# Substitutions in a minibinder against Msp_0099

The target is the UPF0305 protein Msp_0099 from Methanosphaera.

Target sequence: MKYNTLKEILKEKIREVTLQELYDLSFEFNEDTKYLPREYKKKYIESVLNVIINRFNSLKNTQENFEGEVTKKEASEINKILTKTNNRLTDALNVIVVYATYLKREPIHLPGTEFPGMQSIYTDGENYYCPIKRYHIDNDKALCRYCVAKETDI

Starting binder: SREEVRARRNELMKQIFMVFLGAGVEILSLSELKRLVREVARYYDKGDLELFIEVGETLYERLVAKGEKEFAEAARQLVELLKEALRRM

Every structure and binding outcome here is a prediction, and none is measured.

## Round 1: N10R

Problem: Is N10R a predicted improvement over the starting design?

Solution: No, it is a large step backward. Asn10, on the binder's first helix, rests against target Ile53 and hydrogen-bonds to Asn54 and Asn57. With arginine, no reliable binding position emerges. The longer, charged side chain probably cannot reproduce this close pairing of amides.

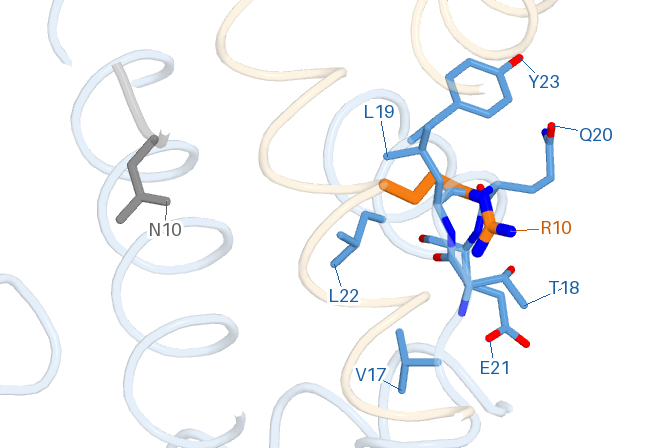
N10R laid onto the earlier pose, with the old side chain gray, the new one orange and target residues, including Leu19 and Tyr23, blue. The close-ups each come from a single predicted structure, whose polar contacts are dashed; the description keeps to bonds found in a majority of the models.

## Round 2: G24L

Problem: Is G24L tolerated without loss of predicted affinity?

Solution: No, much of it is lost. Binder Gly24 sits in a loop, grazing target Arg38 and Lys42, and the leucine variant has no dependable placement. The loop may need glycine's small size or backbone freedom.

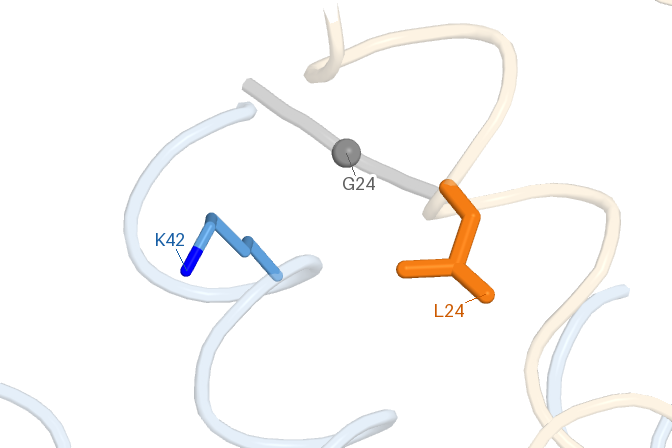
G24L laid onto the earlier pose, with target Lys42.

## Round 3: M18F

Problem: Up, down or flat: where does M18F send predicted binding?

Solution: Sharply down. Met18, on the binder's first helix, lies against target Ile45, Glu46 and Leu49. With phenylalanine the complex becomes uncertain, perhaps because a rigid ring cannot follow a surface that flexible methionine fits.

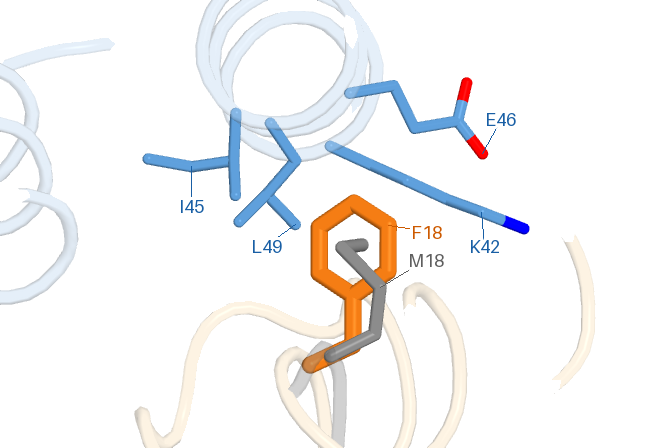
M18F with target Lys42, Ile45, Glu46 and Leu49.

## Round 4: R6Q

Problem: Does R6Q leave predicted binding better or worse?

Solution: Better, and this variant becomes the current lead. Early in the binder's first helix, Arg6 only brushes target Asn61, while Gln6 brushes both Asn57 and Asn61. Elsewhere, binder Leu21 stops packing against target Asn30. A neutral amide may suit the asparagine patch, though such faint contacts leave the reason open.

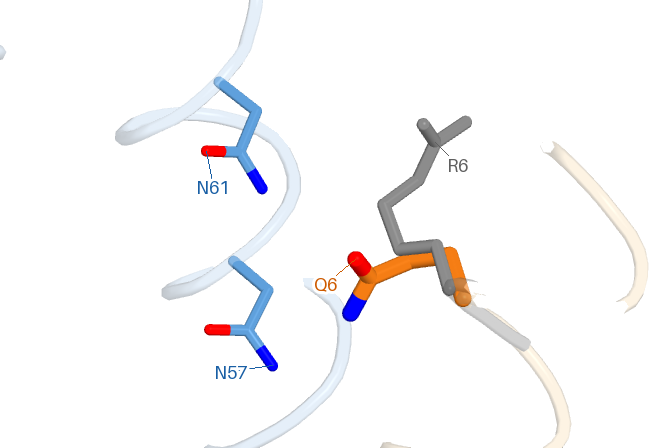
R6Q with target Asn57 and Asn61.

## Round 5: M13E

Problem: Is M13E expected to make the binder stickier?

Solution: No, less sticky than the current lead. Met13, on the binder's first helix, touches target Leu19 and Ile53. Glutamate keeps Ile53 and hydrogen-bonds to Asn57, but gives up Leu19. Binder Gln6 also gains a hydrogen bond to target Asn61, while binder Val25 leaves target Lys42. The new bonds apparently do not repay placing a charge on a hydrophobic patch.

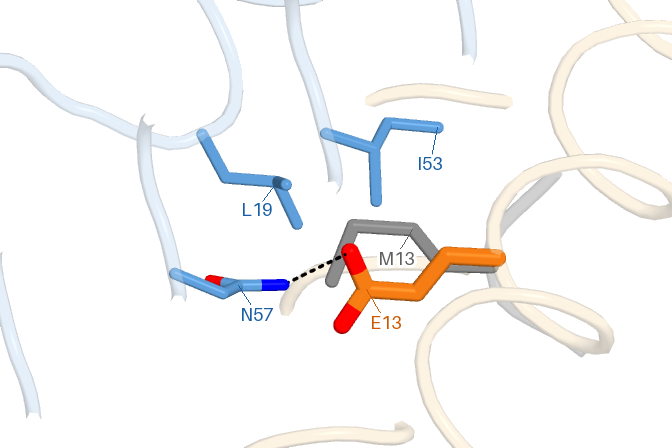
M13E with target Leu19, Ile53 and Asn57.

## Round 6: M18R

Problem: Does M18R do anything to predicted binding?

Solution: Yes, it weakens it greatly. Target Glu46 might seem a partner for arginine, but binder Met18 also covers target Ile45 and Leu49, and the variant finds no convincing fit. Taken with M18F, this suggests the site prefers a side chain both nonpolar and flexible.

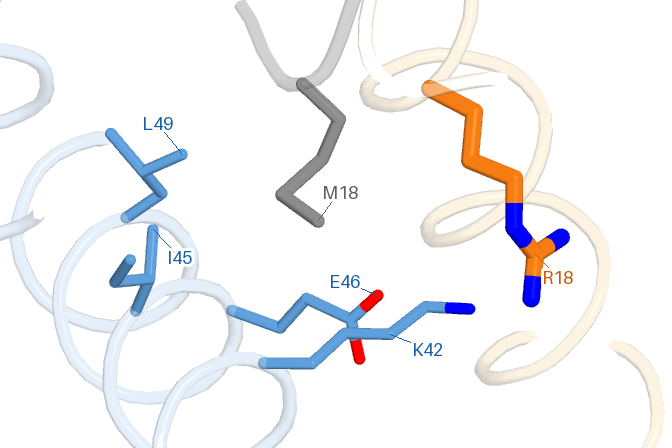
M18R with target Lys42, Ile45, Glu46 and Leu49.

## Round 7: R62W

Problem: Is R62W a predicted improvement over the current lead?

Solution: No, it is a long step backward. In the current lead, Arg62 on the binder's third helix forms a salt bridge with target Asp24. The tryptophan variant cannot be placed reliably, plausibly because a bulky neutral ring replaces the complementary charge.

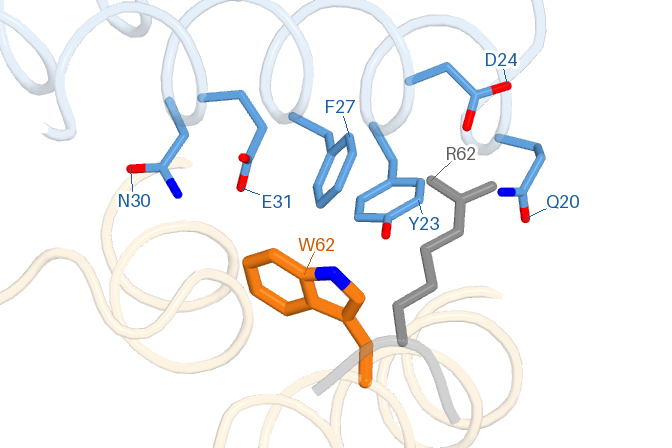
R62W with target Tyr23, Asp24 and Phe27.

## Round 8: L51T

Problem: Is L51T tolerated without loss of predicted affinity?

Solution: No, predicted affinity drops. Leu51, on the binder's third helix, hardly reaches target Leu19, whereas threonine packs against it, so the contacts do not explain the loss. Threonine's lower preference for helices may contribute.

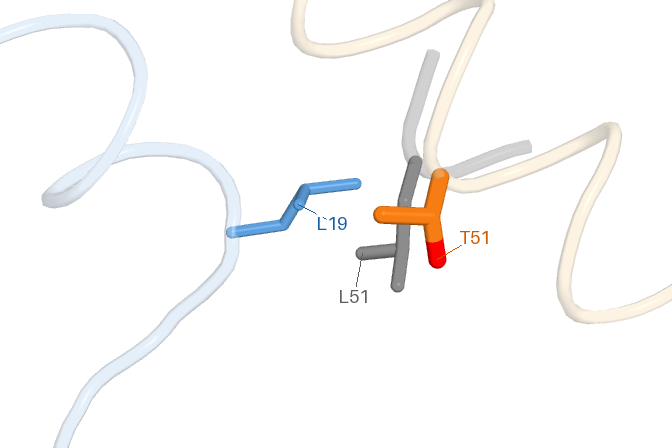
L51T with target Leu19.

## Round 9: V25D

Problem: Up, down or flat: how does V25D affect modelled binding?

Solution: Down. Val25, in the binder's loop, leans on target Lys42. Aspartate could in principle pair with that lysine, yet no trustworthy arrangement appears. Nonpolar contact with lysine's carbon chain may matter more than matching its charge.

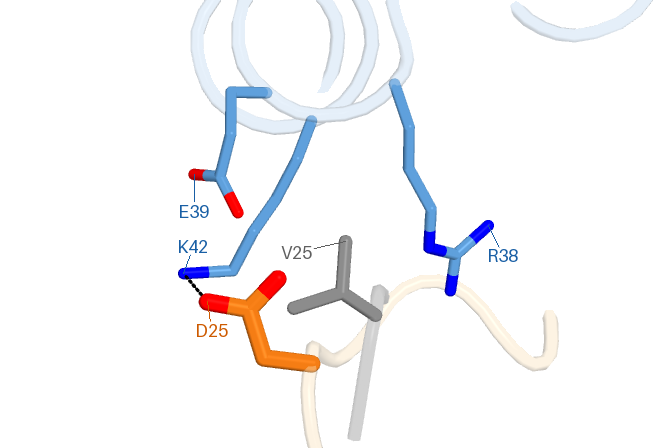
V25D with target Arg38, Glu39 and Lys42.

## Round 10: L63A

Problem: Does L63A leave predicted binding better or worse?

Solution: Far better, and it joins R6Q in the current lead. Neither leucine nor alanine at this third-helix position steadily touches the target, but other contacts shift. Binder Phe20 gains a backbone hydrogen bond to target Tyr23, and binder Thr58 meets target Gln20. Binder Leu21 trades its backbone hydrogen bond to target Asn30 for packing there, and leaves Ser26. Binder Lys66 loses its salt bridge with target Glu31. The benefit looks indirect: a smaller side chain may let the helices settle differently.

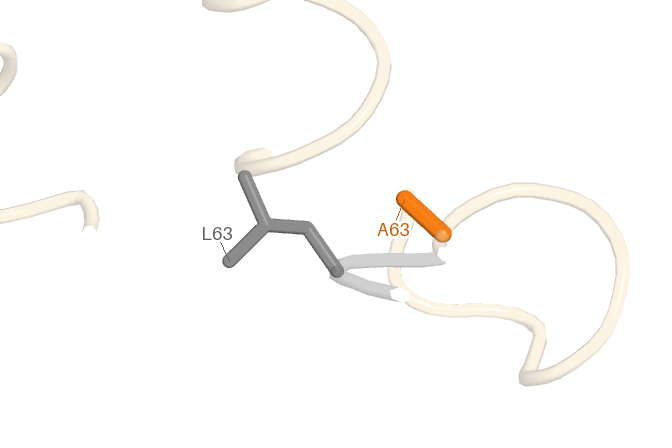
L63A, with no target residue near enough to draw.

## Round 11: K14Q

Problem: Is K14Q expected to make the binder stickier?

Solution: No, far less sticky. Lys14, on the binder's first helix, lies against target Leu49. Glutamine keeps that contact, packs against Asn50, and hydrogen-bonds to Asn50 and the backbone of Glu46. These added contacts do not account for the decline. Losing a positive charge near target Glu46 is one possible cause.

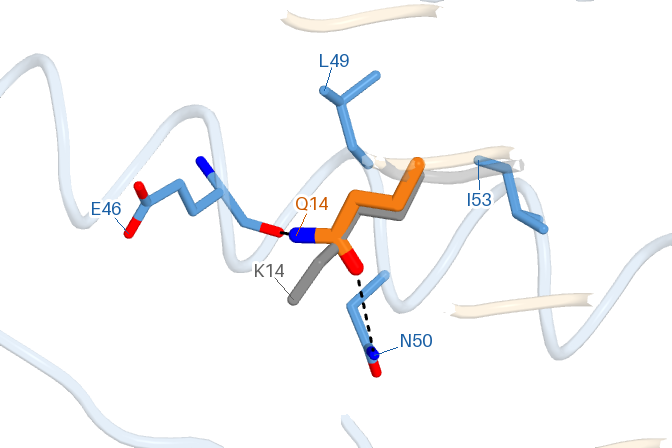
K14Q with target Glu46, Leu49, Asn50 and Ile53.

## Round 12: F52V

Problem: Does F52V change predicted binding at all?

Solution: Yes, it weakens it severely. Phe52, on the binder's third helix, covers target Leu19, and with valine the binder's placement is unresolved. Valine is also hydrophobic, but is probably too short to fill the ring's space.

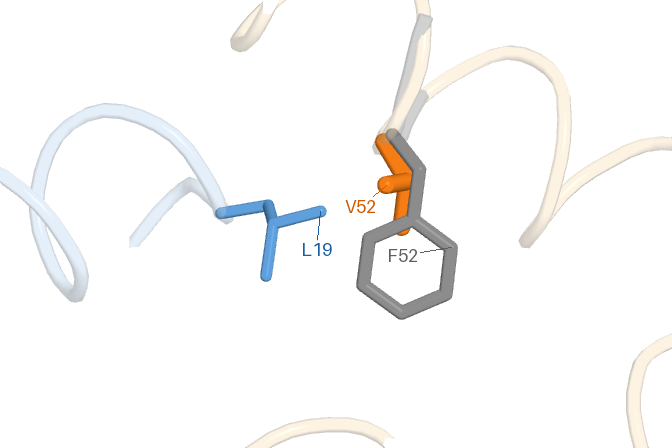
F52V laid onto the earlier pose, with target Leu19.

## Round 13: L21G

Problem: Is L21G a predicted improvement over the current lead?

Solution: No, it is on par, and is not kept. Leu21, ending the binder's first helix, contacts target Tyr23, Phe27, Asn30 and Leu49. Glycine offers only a backbone hydrogen bond to Tyr23. That bond may compensate, or the leucine may contribute less than its broad contact suggests.

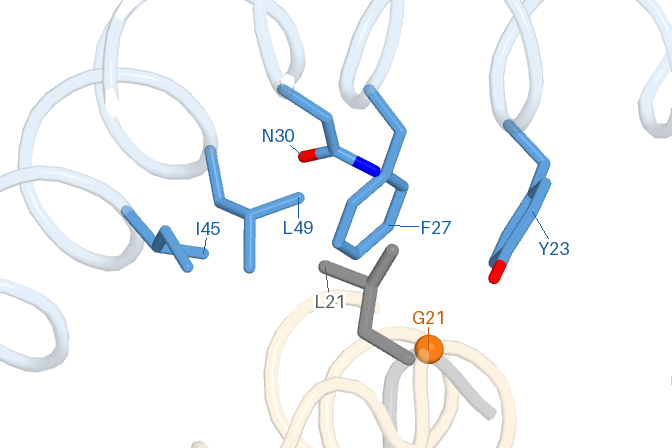
L21G with target Tyr23, Phe27, Asn30 and Leu49.

## Round 14: F17D

Problem: Is F17D tolerated without loss of predicted affinity?

Solution: No, the computed loss is large. Phe17, on the binder's first helix, nestles among target Leu19, Leu22, Tyr23, Leu49 and Ile53. Aspartate yields no credible complex, likely because it removes the ring and brings a charge into a hydrophobic groove.

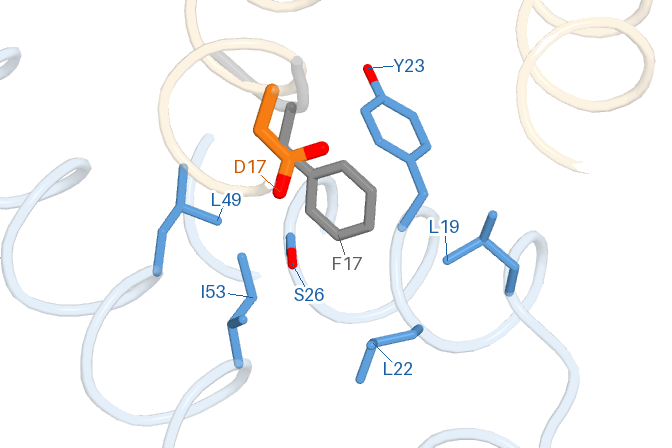
F17D laid onto the earlier pose, with target Leu19, Leu22, Tyr23, Leu49 and Ile53.

## Round 15: F20V

Problem: Up, down or flat: where does F20V take predicted binding?

Solution: Far down. Phe20, on the binder's first helix, packs against target Tyr23 and hydrogen-bonds to it through the backbone. Valine keeps only the packing. Binder Leu21 and Lys66 regain target Ser26 and Glu31 respectively, evidently without compensating. The ring may help hold the helix in position against the tyrosine.

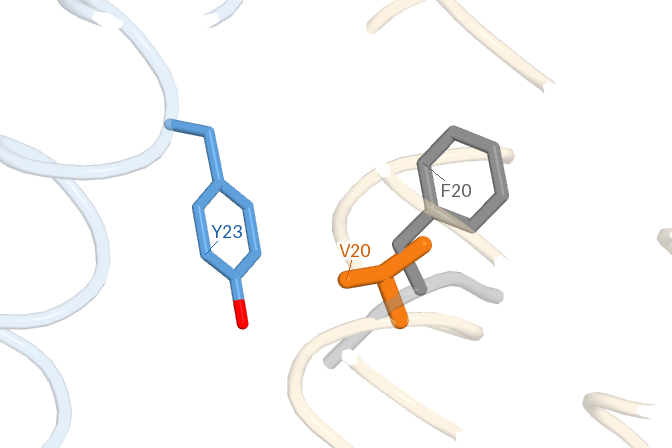
F20V with target Tyr23.

## Round 16: I27M

Problem: Does I27M leave predicted binding better or worse?

Solution: Neither; it looks about equal, and the current lead stands. In this binder loop, neither isoleucine nor methionine makes lasting contact with the target, so the exchange presumably matters little.

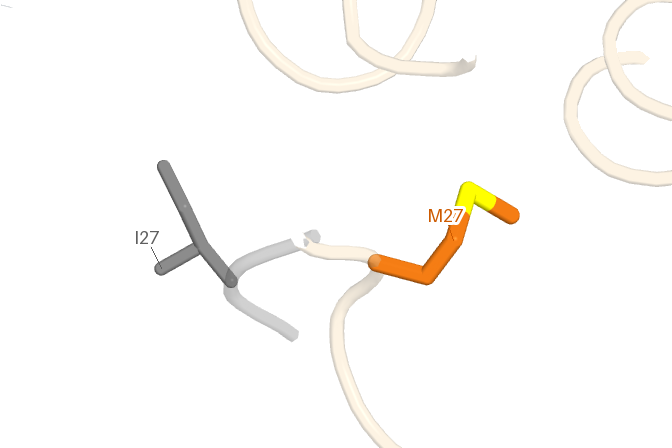
I27M, with the old binder laid onto the new pose and no target residue near enough to draw.

## Round 17: L59G

Problem: Is L59G expected to make the binder stickier?

Solution: Yes, stickier, and the substitution is kept. Leu59, on the binder's third helix, presses against target Tyr23, which glycine only skims. Binder Leu21 recovers its packing with target Ser26 and its backbone hydrogen bond to Asn30, while binder Ala23 meets target Ile45. Glycine usually destabilizes helices, but removing bulk here may let neighboring residues sit closer.

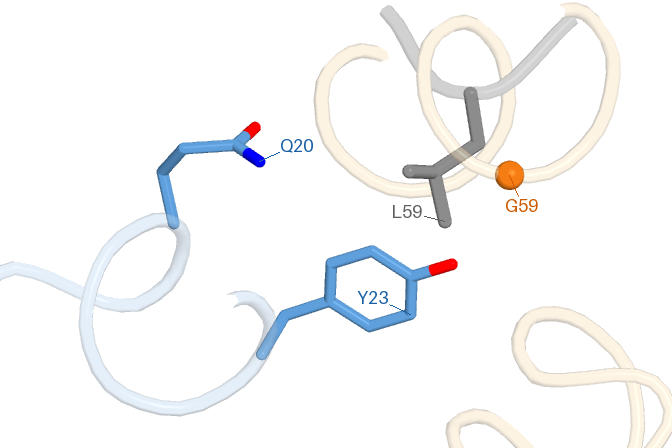
L59G with target Gln20 and Tyr23.

## What this target wants from a binder

The best design carries R6Q/L63A/L59G. It is predicted to bind far better than the start, and its interface is modelled with confidence.

Final binder: SREEVQARRNELMKQIFMVFLGAGVEILSLSELKRLVREVARYYDKGDLELFIEVGETGYERAVAKGEKEFAEAARQLVELLKEALRRM

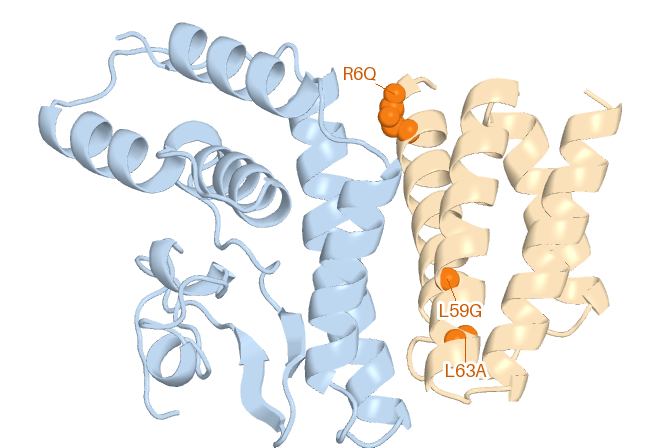
The final complex, with the target pale blue, the binder pale orange and side chains that differ from the start as orange spheres.

The predictions favor a hydrophobic center. Binder Phe17 sits in the groove around target Leu19, Tyr23 and Leu49, flanked by the binder's aromatic Phe20 and Phe52 and its flexible Met13 and Met18. Around that center, they favor an amide at binder position 10 facing target Asn57, glutamine at 6 facing target Asn61, arginine at 62 pairing with target Asp24, and lysine at 14. The binder's loop does best keeping Gly24 and Val25.

They also favor small side chains at binder positions 59 and 63, while 21 and 27 tolerate the substitutions tried. They disfavor charges at 13, 17, 18 and 25, bulky replacements at 10, 18, 24 and 62, threonine at 51, and shrinking Phe20 or Phe52 to valine. As M13E and K14Q show, extra hydrogen bonds alone do not ensure better predicted binding.